Client: What is the starting design, and how does it sit on its target?

Consultant: It is an 89-residue minibinder whose two helices lie along a largely helical surface of a cyclic nucleotide-binding domain-containing protein from Polaromonas. Every structure and binding effect here is computed, so however believable, none is a measurement.

Client: Here is the target: MFFSKSSAPLKDPNQEKAAQLFMTPTALADLSEAEARAVVGFMQLRRVKHGTVLIKEGEVAHTDFMMLILDGEVLVDNEVTSMEDSMVMSIIGPGSLIGEMGLLDAAPRSATCTATSDLAVAVMSREALLKLIQDNPAVGARLMLAISKRLSDRLREANRKIKTLGGLSRALQQELDVAHNGGNLPTPLSPLGY

And the starting binder: GLSKKELEKMKKLNRKMGRKVLKAAKKLDKAFKAMVAAIAELDEDSPDDVLAVLDAPREVARQYNRLMKAAKEFETMIREIRKQLKESQ

Folding the sequences together gives this model.
């Protein structure tokens, strides 16, 4: 089933902007314009005041949504996920999608996101996702595929980390073996230190 | 310097944590393969099928988070042991 005739423009200009931004690489680039408009129809547009904490690291409640930034800037602080125990901060702006894995997993948030300006955002809840799937399963499937492709990037990141850790672990094992063989065993009376 | 007993404990811990990370990596790989298979068989016109498949990417996300936690614990352990080795020399 293909709904080519139901891709009418959204009435609110901010909703049209949201659809265009949703197709960016920092969001979900694989959606067609018609698919993006359908998805935006299930989102809520909201304004957020400067200084508001949108997502708090470790928060378990209210984690079942994602946001697309339409206007303004957000500071992302990813301290818990840093592999070097250093604070990692970045600023993201229009066209960036945050929280999409929380929409899937509803797990504790891995970073704190704070508005560093007044914002306009589009918000999709898990409840809205389920209704989208019920009302328009083809578009729901396309959205799920797009989110799953972002998980492919996570798999590649994990594989790189495992390779790095494997190398570090092997080097450590060798260092420990050398230290263990040079321990406090008595030196033989042989002049060659057997 | 560190005693031979302490060094042996460090070697065992290194191997144990490595096995923990590898086990988590296998679970992530299995979850990802299951997700790919589920999406490939999806009937996009069926809301029930799309809803049912939603659990697959959810499971991948869960296994990714578990792996990354285990990986961070392992890296921290490696760094701490290396620090102790350098301080004992």
């Amino acid at each position: 089933m293909f709904f080519s005739k139901s891709s009418a423009p959204l009435k609110d200009p901010n909703q049209e902007k949201a659809a265009q931004l949703f197709m960016t690489p920092t969001a979900l680039a694989d959606l067609s314009e018609a698919e993006a408009r359908a998805v935006v129809g299930f989102m809520q547009l909201r304004r957020v005041k400067h200084g508001t904490v949108l997502i708090k690291e470790g928060e378990v409640a209210h984690t079942d949504f994602m946001m697309l930034i339409l206007d303004g800037e957000v500071l992302v602080d990813n301290e818990v996920t840093s592999m070097e125990d250093s604070m990692v901060m970045s600023i993201i702006g229009p066209g960036s999608l945050i929280g999409e894995m929380g929409l899937l997993d509803a797990a504790p948030r891995s970073a704190t996101c704070t508005a560093t300006s007044d914002l306009a955002v589009a918000v999709m809840s898990r409840e809205a996702l389920l209704k989208l799937i019920q009302d328009n399963p083809a578009v729901g499937a396309r959205l799920m595929l797009a989110i799953s492709k972002r998980l492919s990037d996570r798999l590649r990141e994990a594989n790189r980390k495992i390779k790095t850790l494997g190398g570090l672990s092997r080097a450590l094992q060798q260092e420990l073996d050398v230290a263990h063989n040079g321990g406090n065993l008595p030196t033989p009376l042989s002049p060659l230190g057997y | 310097g560190l005693s031979k007993k302490e060094l042996e404990k460090m070697k065992k811990l290194n191997r144990k944590m490595g096995r923990k990370v590898l086990k988590a990596a296998k679970k992530l790989d299995k979850a990802f393969k299951a997700m790919v298979a589920a999406i490939a068989e999806l009937d996009e016109d069926s809301p029930d099928d799309v809803l049912a498949v939603l659990d697959a990417p959810r499971e991948v996300a869960r296994q990714y988070n578990r792996l990354m936690k285990a990986a961070k614990e392992f890296e921290t352990m490696i760094r701490e042991i290396r620090k102790q080795l350098k301080e004992s020399q």

Which residues meet?

Consultant: Near the binder's turn, Val50 and Leu54 cover target Ile133 and Met144. Midway, binder Leu28 and Phe32 meet target Leu155. Toward the binder's ends, Ile78 and Ile81 meet target Leu172, with salt bridges nearby. Throughout, edited residues are the binder's and their contact partners are the target's.

Client: What happens with Ile39Lys, Asn65Gln and Leu67Ile?

Consultant: The candidate comes out level in the prediction, so the start remains the running best. Lys39 leans more on target Leu145, Gln65 stays peripheral, and Ile67 preserves the hydrophobic contact with target Ile162.

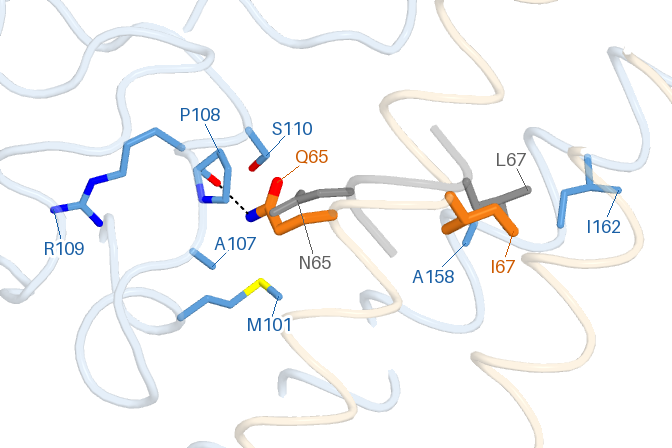
Asn65Gln and Leu67Ile near target Met101, Ala107 and Ile162, with old side chains gray, new ones orange and target residues blue. These views use one predicted model apiece and draw its polar contacts as dashes; the text goes by what most predictions agree on, which may be fewer bonds.

Client: And Pro47Leu, Leu54Lys and Ala71Met?

Consultant: Together they are predicted to be harmless, but are not kept. Leu47 trades target Gln134 for Ile133, and Lys54 retains Met144, probably through its hydrocarbon stem. Met71 reaches target Lys161, Ile162 and Leu165 better than alanine, without overall gain.

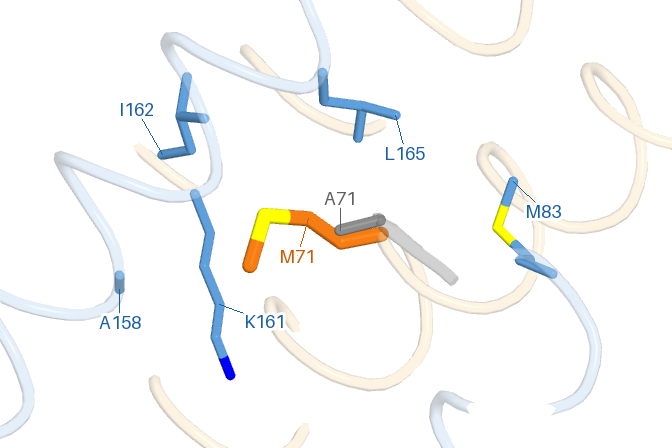
Ala71Met beside target Lys161, Ile162 and Leu165.

Client: What about Arg58Gln, Glu75Asp and Ile81Met?

Consultant: The candidate ties in silico and is set aside. Gln58 removes a positive charge near target Arg126 and hydrogen-bonds to Leu104's backbone. However, the shorter Asp75 loses the salt bridge to target Lys161, and Met81 loses Leu176. These effects may cancel.

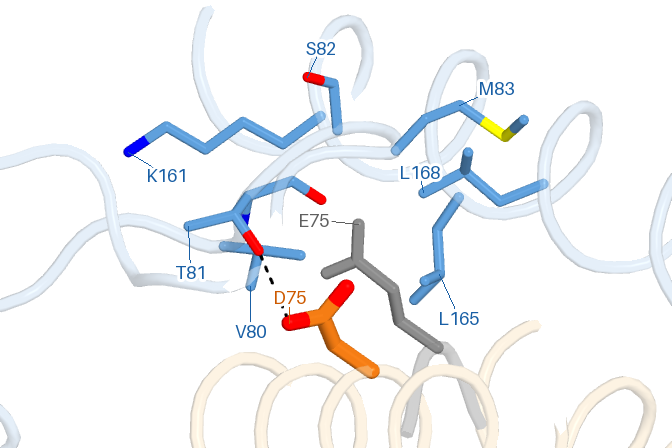
Glu75Asp near target Met83, Lys161 and Leu165.

Client: How do Lys4Leu, Ala25Leu and Leu54Phe fare?

Consultant: They make a far poorer predicted binder and are dropped. Leu4 still meets target His180, while Leu25 only grazes Asn159. Phe54 leaves target Met144 for Leu129 and Leu130, and binder Tyr64 loses its hydrogen bond to Glu157. The bulky ring may fit badly, though no edit is isolated.

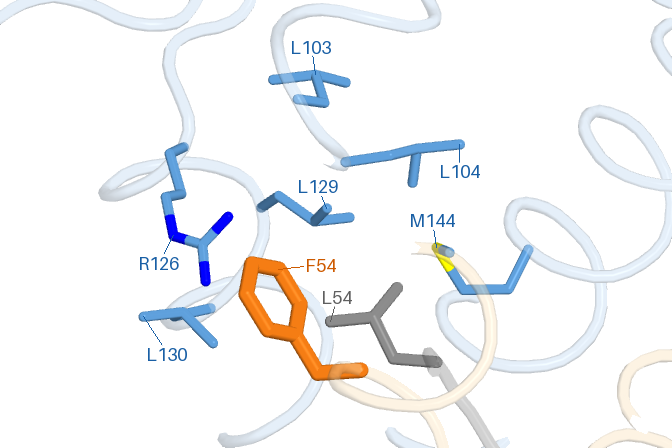
Leu54Phe among target Leu129, Leu130 and Met144.

Client: What do Arg15Lys, Glu44Asp and Ser46Asp do?

Consultant: They are predicted to be neutral, and the start stays. Lys15 settles against target Gln173, and Asp46 hardly engages. In the binder's loop, Asp44 loses target Ala141 but keeps the hydrogen bond to Ala138, which joins backbones and needs no particular side chain.

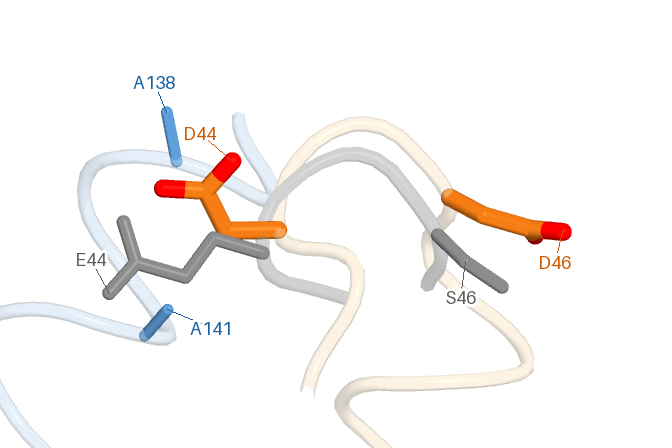
Glu44Asp and Ser46Asp, with target Ala138 and Ala141.

Client: And Glu8Ser, Ala25Asp and Arg79Ile?

Consultant: The candidate comes out even in the prediction and is not adopted. Ser8 remains marginal, and Asp25 rests against target Ile162. Ile79 exchanges a salt bridge with target Asp85 for hydrophobic contact with Met83, suggesting that bridge is replaceable.

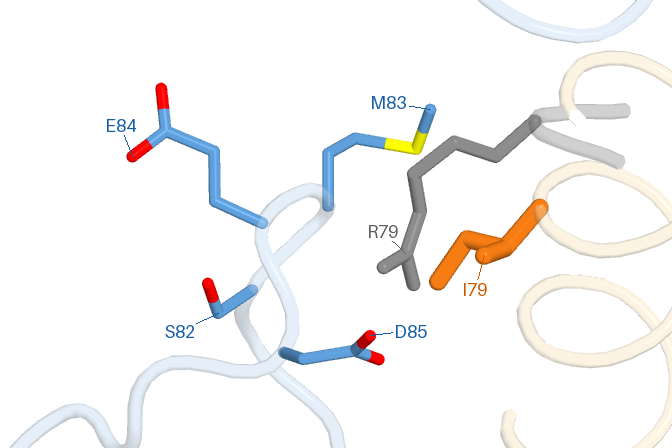
Arg79Ile beside target Met83 and Asp85.

Client: What follows from Arg58His, Tyr64Glu and Phe74Arg?

Consultant: The result is a comparable predicted binder, so nothing carries forward. His58 loses steady contact. Glu64 gives up tyrosine's contacts with target Met101, Glu157 and Ala158, but pairs with Arg154, perhaps compensating. Arg74 keeps target Leu165 and hydrogen-bonds to Ser169.

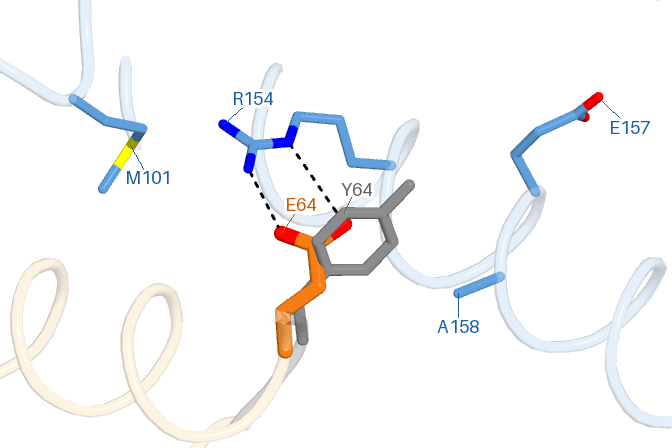
Tyr64Glu near target Met101, Arg154 and Glu157.

Client: How about Phe32Tyr, Val60Ile and Arg62Ala?

Consultant: This candidate underperforms in silico and is discarded. Tyr32 keeps target Leu155 but loses Ser152. Ile60 still meets target Leu151, and position 62 is peripheral either way. Tyrosine's hydroxyl might be awkward here, but these small contact changes do not explain the decline.

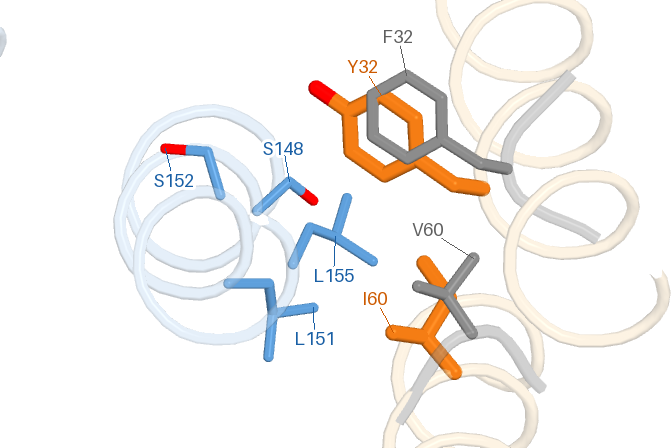
Phe32Tyr and Val60Ile facing target Leu151, Ser152 and Leu155.

Client: And Arg58Lys, Phe74Leu and Ile81Val?

Consultant: They are predicted to be harmless, without displacing the start. Lys58 loosens contact with target Leu104, and Leu74 retains Leu165 but not Ser169. Val81 still spans target Leu172 and Leu176, so a smaller hydrophobic residue seems sufficient.

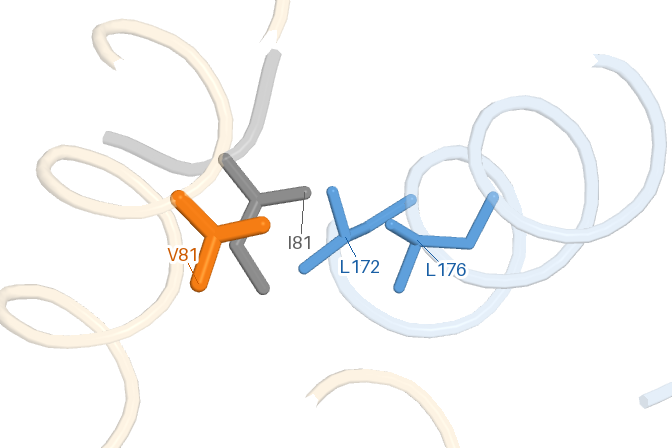
Ile81Val against target Leu172 and Leu176.

Client: What comes of Phe32Ala, Ala61Lys and Ala71Ile?

Consultant: The prediction puts them level, and they are left out. Lys61 adds a salt bridge to target Asp105 and hydrogen bonds to the backbones of Met101 and Asp105. Ile71 meets target Leu165. Ala32 nearly loses Leu155, which may offset those gains.

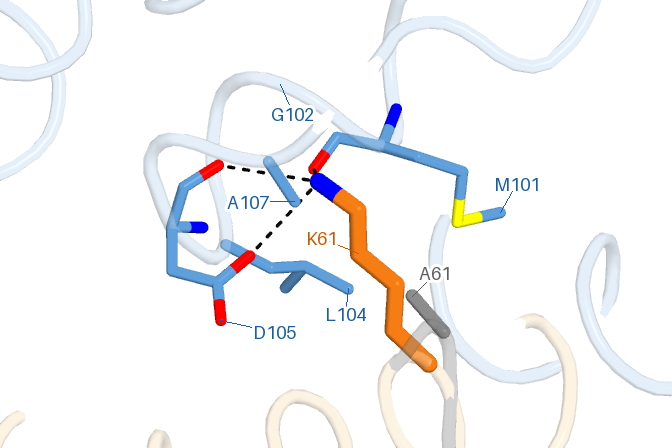
Ala61Lys near target Met101, Leu104 and Asp105.

Client: What about Arg58Ala, Ala61His and Phe74His?

Consultant: The candidate outperforms the start in silico and becomes the running best. Where alanine scarcely reached, His61 contacts target Met101 and Leu151 and hydrogen-bonds to Asp105. Ala58 keeps target Leu104 without placing a like charge near Arg126, and His74 keeps Leu165. Earlier candidates removed that charge without gain, so histidine's fit at 61 is an appealing explanation, though not an isolated one.

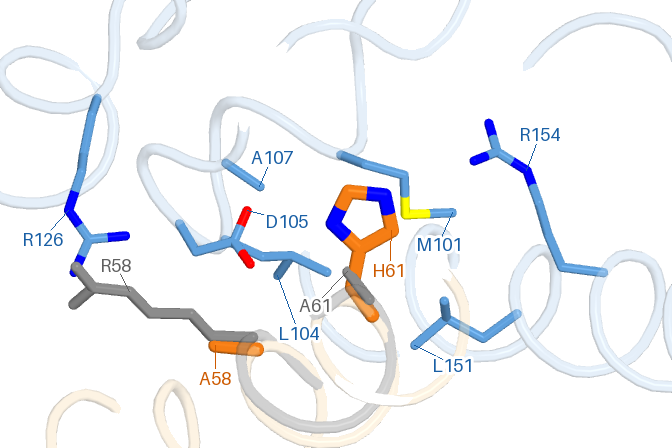
Ala61His and Arg58Ala near target Met101, Asp105, Arg126 and Leu151.

Client: On that background, what do Asp45Ala, Pro57Ala and Met68Glu do?

Consultant: They give a better predicted binder, and all join the running best. Ala45 stays peripheral, while Glu68 largely gives up methionine's contacts with target Val80, Ala158 and Lys161. Ala57 keeps target Leu104, which binder Leu54 and His61 now also reach. Proline lacks the backbone hydrogen that helices use, so replacing it may help the second helix settle, but the credit remains shared.

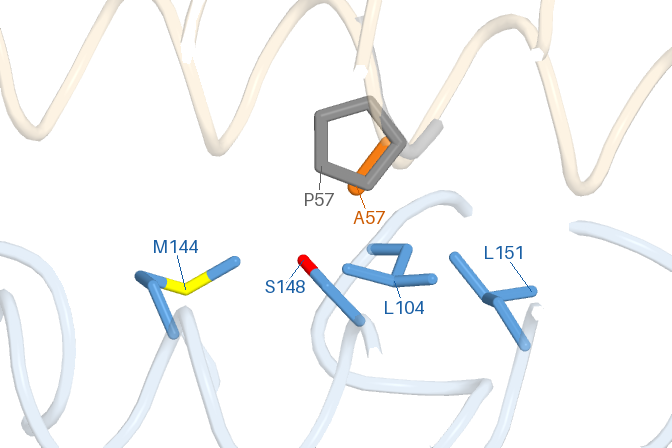
Pro57Ala near target Leu104 and Met144.

Client: How do Glu8Pro, Asn65Asp and Leu85Phe compare?

Consultant: They tie with the running best in silico and are not retained. Pro8 meets target His180, Asp65 remains marginal, and Phe85 shifts from Leu176 to Ala179. Binder Glu44 loses its backbone hydrogen bond, apparently at little cost.

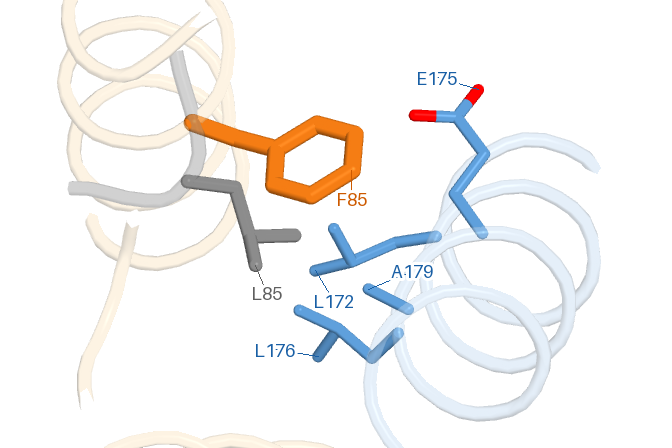
Leu85Phe near target Leu176 and Ala179.

Client: And Arg15Asn, Ala45Ser and Glu68Arg?

Consultant: These are predicted to be neutral, leaving the running best unchanged. Positions 15 and 45 still only brush the target. Arg68 reaches target Val80, Thr81 and Met83, and the tolerated reversal suggests that negative charge at 68 is unnecessary.

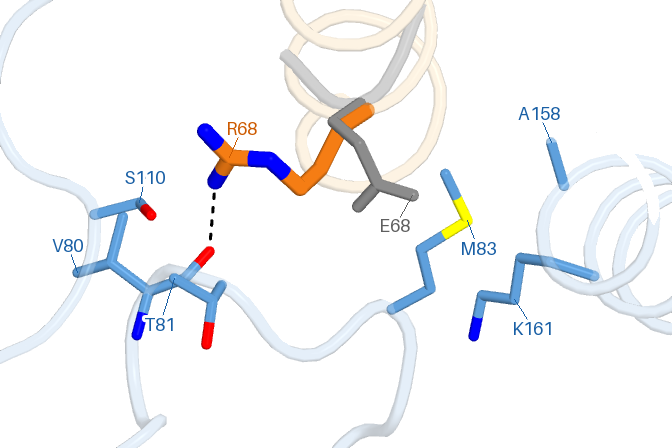
Glu68Arg beside target Val80, Thr81 and Met83.

Client: What happens with Lys11Glu, Glu68His and Arg82Lys?

Consultant: The candidate comes out even in the prediction and is passed over. Glu11 replaces a salt bridge to target Asp177 with like-charge proximity, perhaps offset by a hydrogen bond to His180. His68 has no stable partner, while Lys82 preserves the bridge to target Glu175.

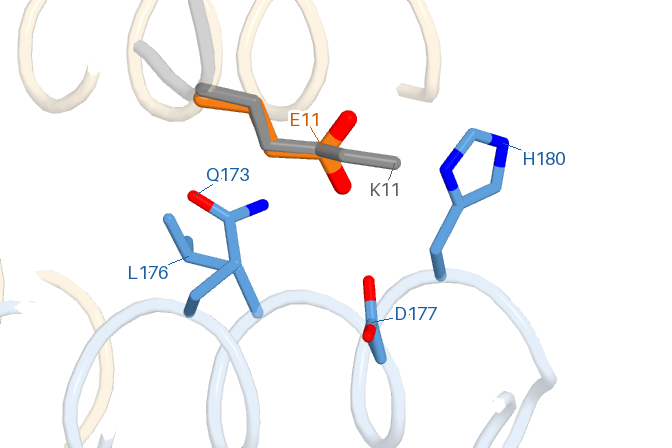
Lys11Glu near target Asp177 and His180.

Client: What about Phe32Lys, Leu54Arg and Ala71Glu?

Consultant: They yield an equivalent predicted binder and are not taken up. Lys32 keeps target Leu155 but loses Ser152, and Glu71 lies against Lys161 and Leu165. Arg54 retains target Met144 and hydrogen-bonds to Leu103's backbone, possibly balancing repulsion from Arg126.

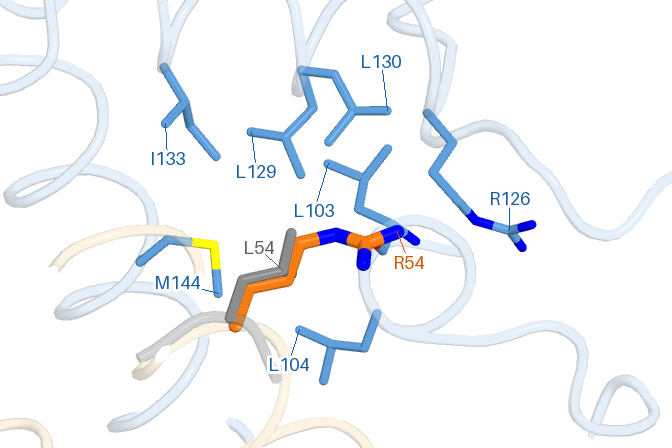
Leu54Arg near target Leu103, Arg126 and Met144.

Client: And Leu51Tyr, Leu54His and Val60Trp?

Consultant: They are predicted to be harmless, and the running best stands. Tyr51 adds hydrogen bonds to target Gln134 and Leu130's backbone. His54 keeps target Met144 and bonds to Leu103's backbone. Trp60 extends from target Leu151 to Leu155, but binder His61 loses Leu151, so the rings may compete.

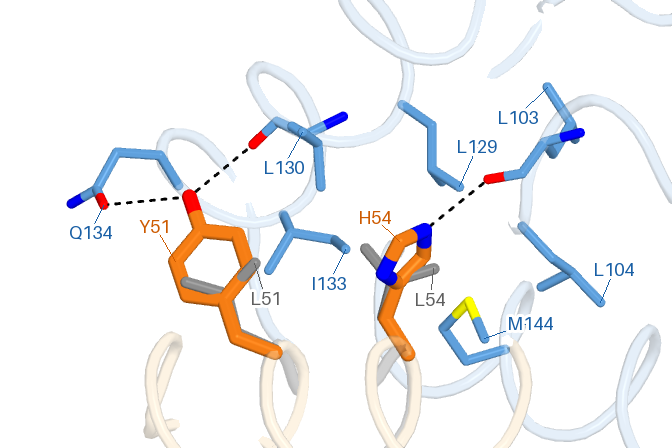
Leu54His and Leu51Tyr near target Leu103, Leu130, Gln134 and Met144.

Client: Which design is best overall?

Consultant: The one carrying Asp45Ala, Pro57Ala, Arg58Ala, Ala61His, Met68Glu and Phe74His. It is a far better predicted binder than the start, with a confidently modelled interface.

Its sequence is: GLSKKELEKMKKLNRKMGRKVLKAAKKLDKAFKAMVAAIAELDEASPDDVLAVLDAAAEVHRQYNRLEKAAKEHETMIREIRKQLKESQ

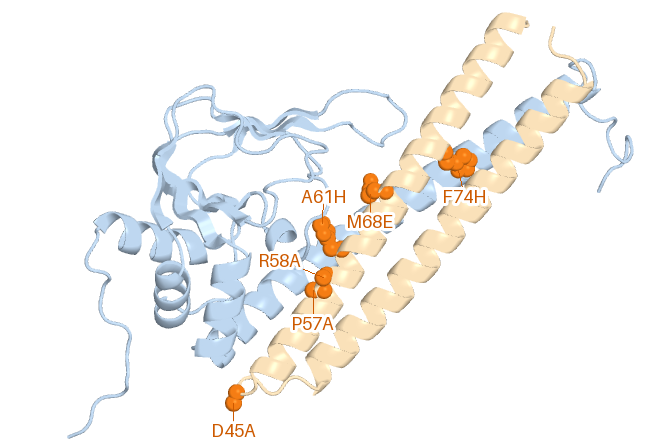
The whole final complex, with the target pale blue, the binder pale orange and side chains that differ from the start as orange spheres.

Client: So what does this target want from a binder?

Consultant: The predictions favor a long hydrophobic seam. Binder Val50 and Leu51 cover target Ile133, Leu28 and Val60 meet target Leu155 and Leu151, and Ile78, Ile81 and Leu85 cover the stretch from target Leu168 to Leu176. Binder Asn14 adds hydrogen bonds to target Ser169 and Gln173.

They also favor alanines at binder 57 and 58 against target Leu104, and histidine at 61, able both to nestle against target Met101 and to hydrogen-bond to Asp105. Binder 74 accepts varied side chains that reach target Leu165. At binder 54, leucine, lysine, arginine and histidine all keep target Met144 and are tolerated, while individual salt bridges seem negotiable.

The combinations to avoid are Phe54 with Leu4 and Leu25, and Tyr32 with Ile60 and Ala62. Since every candidate combines edits, these preferences are inferences, and extra contacts alone often bring no predicted gain.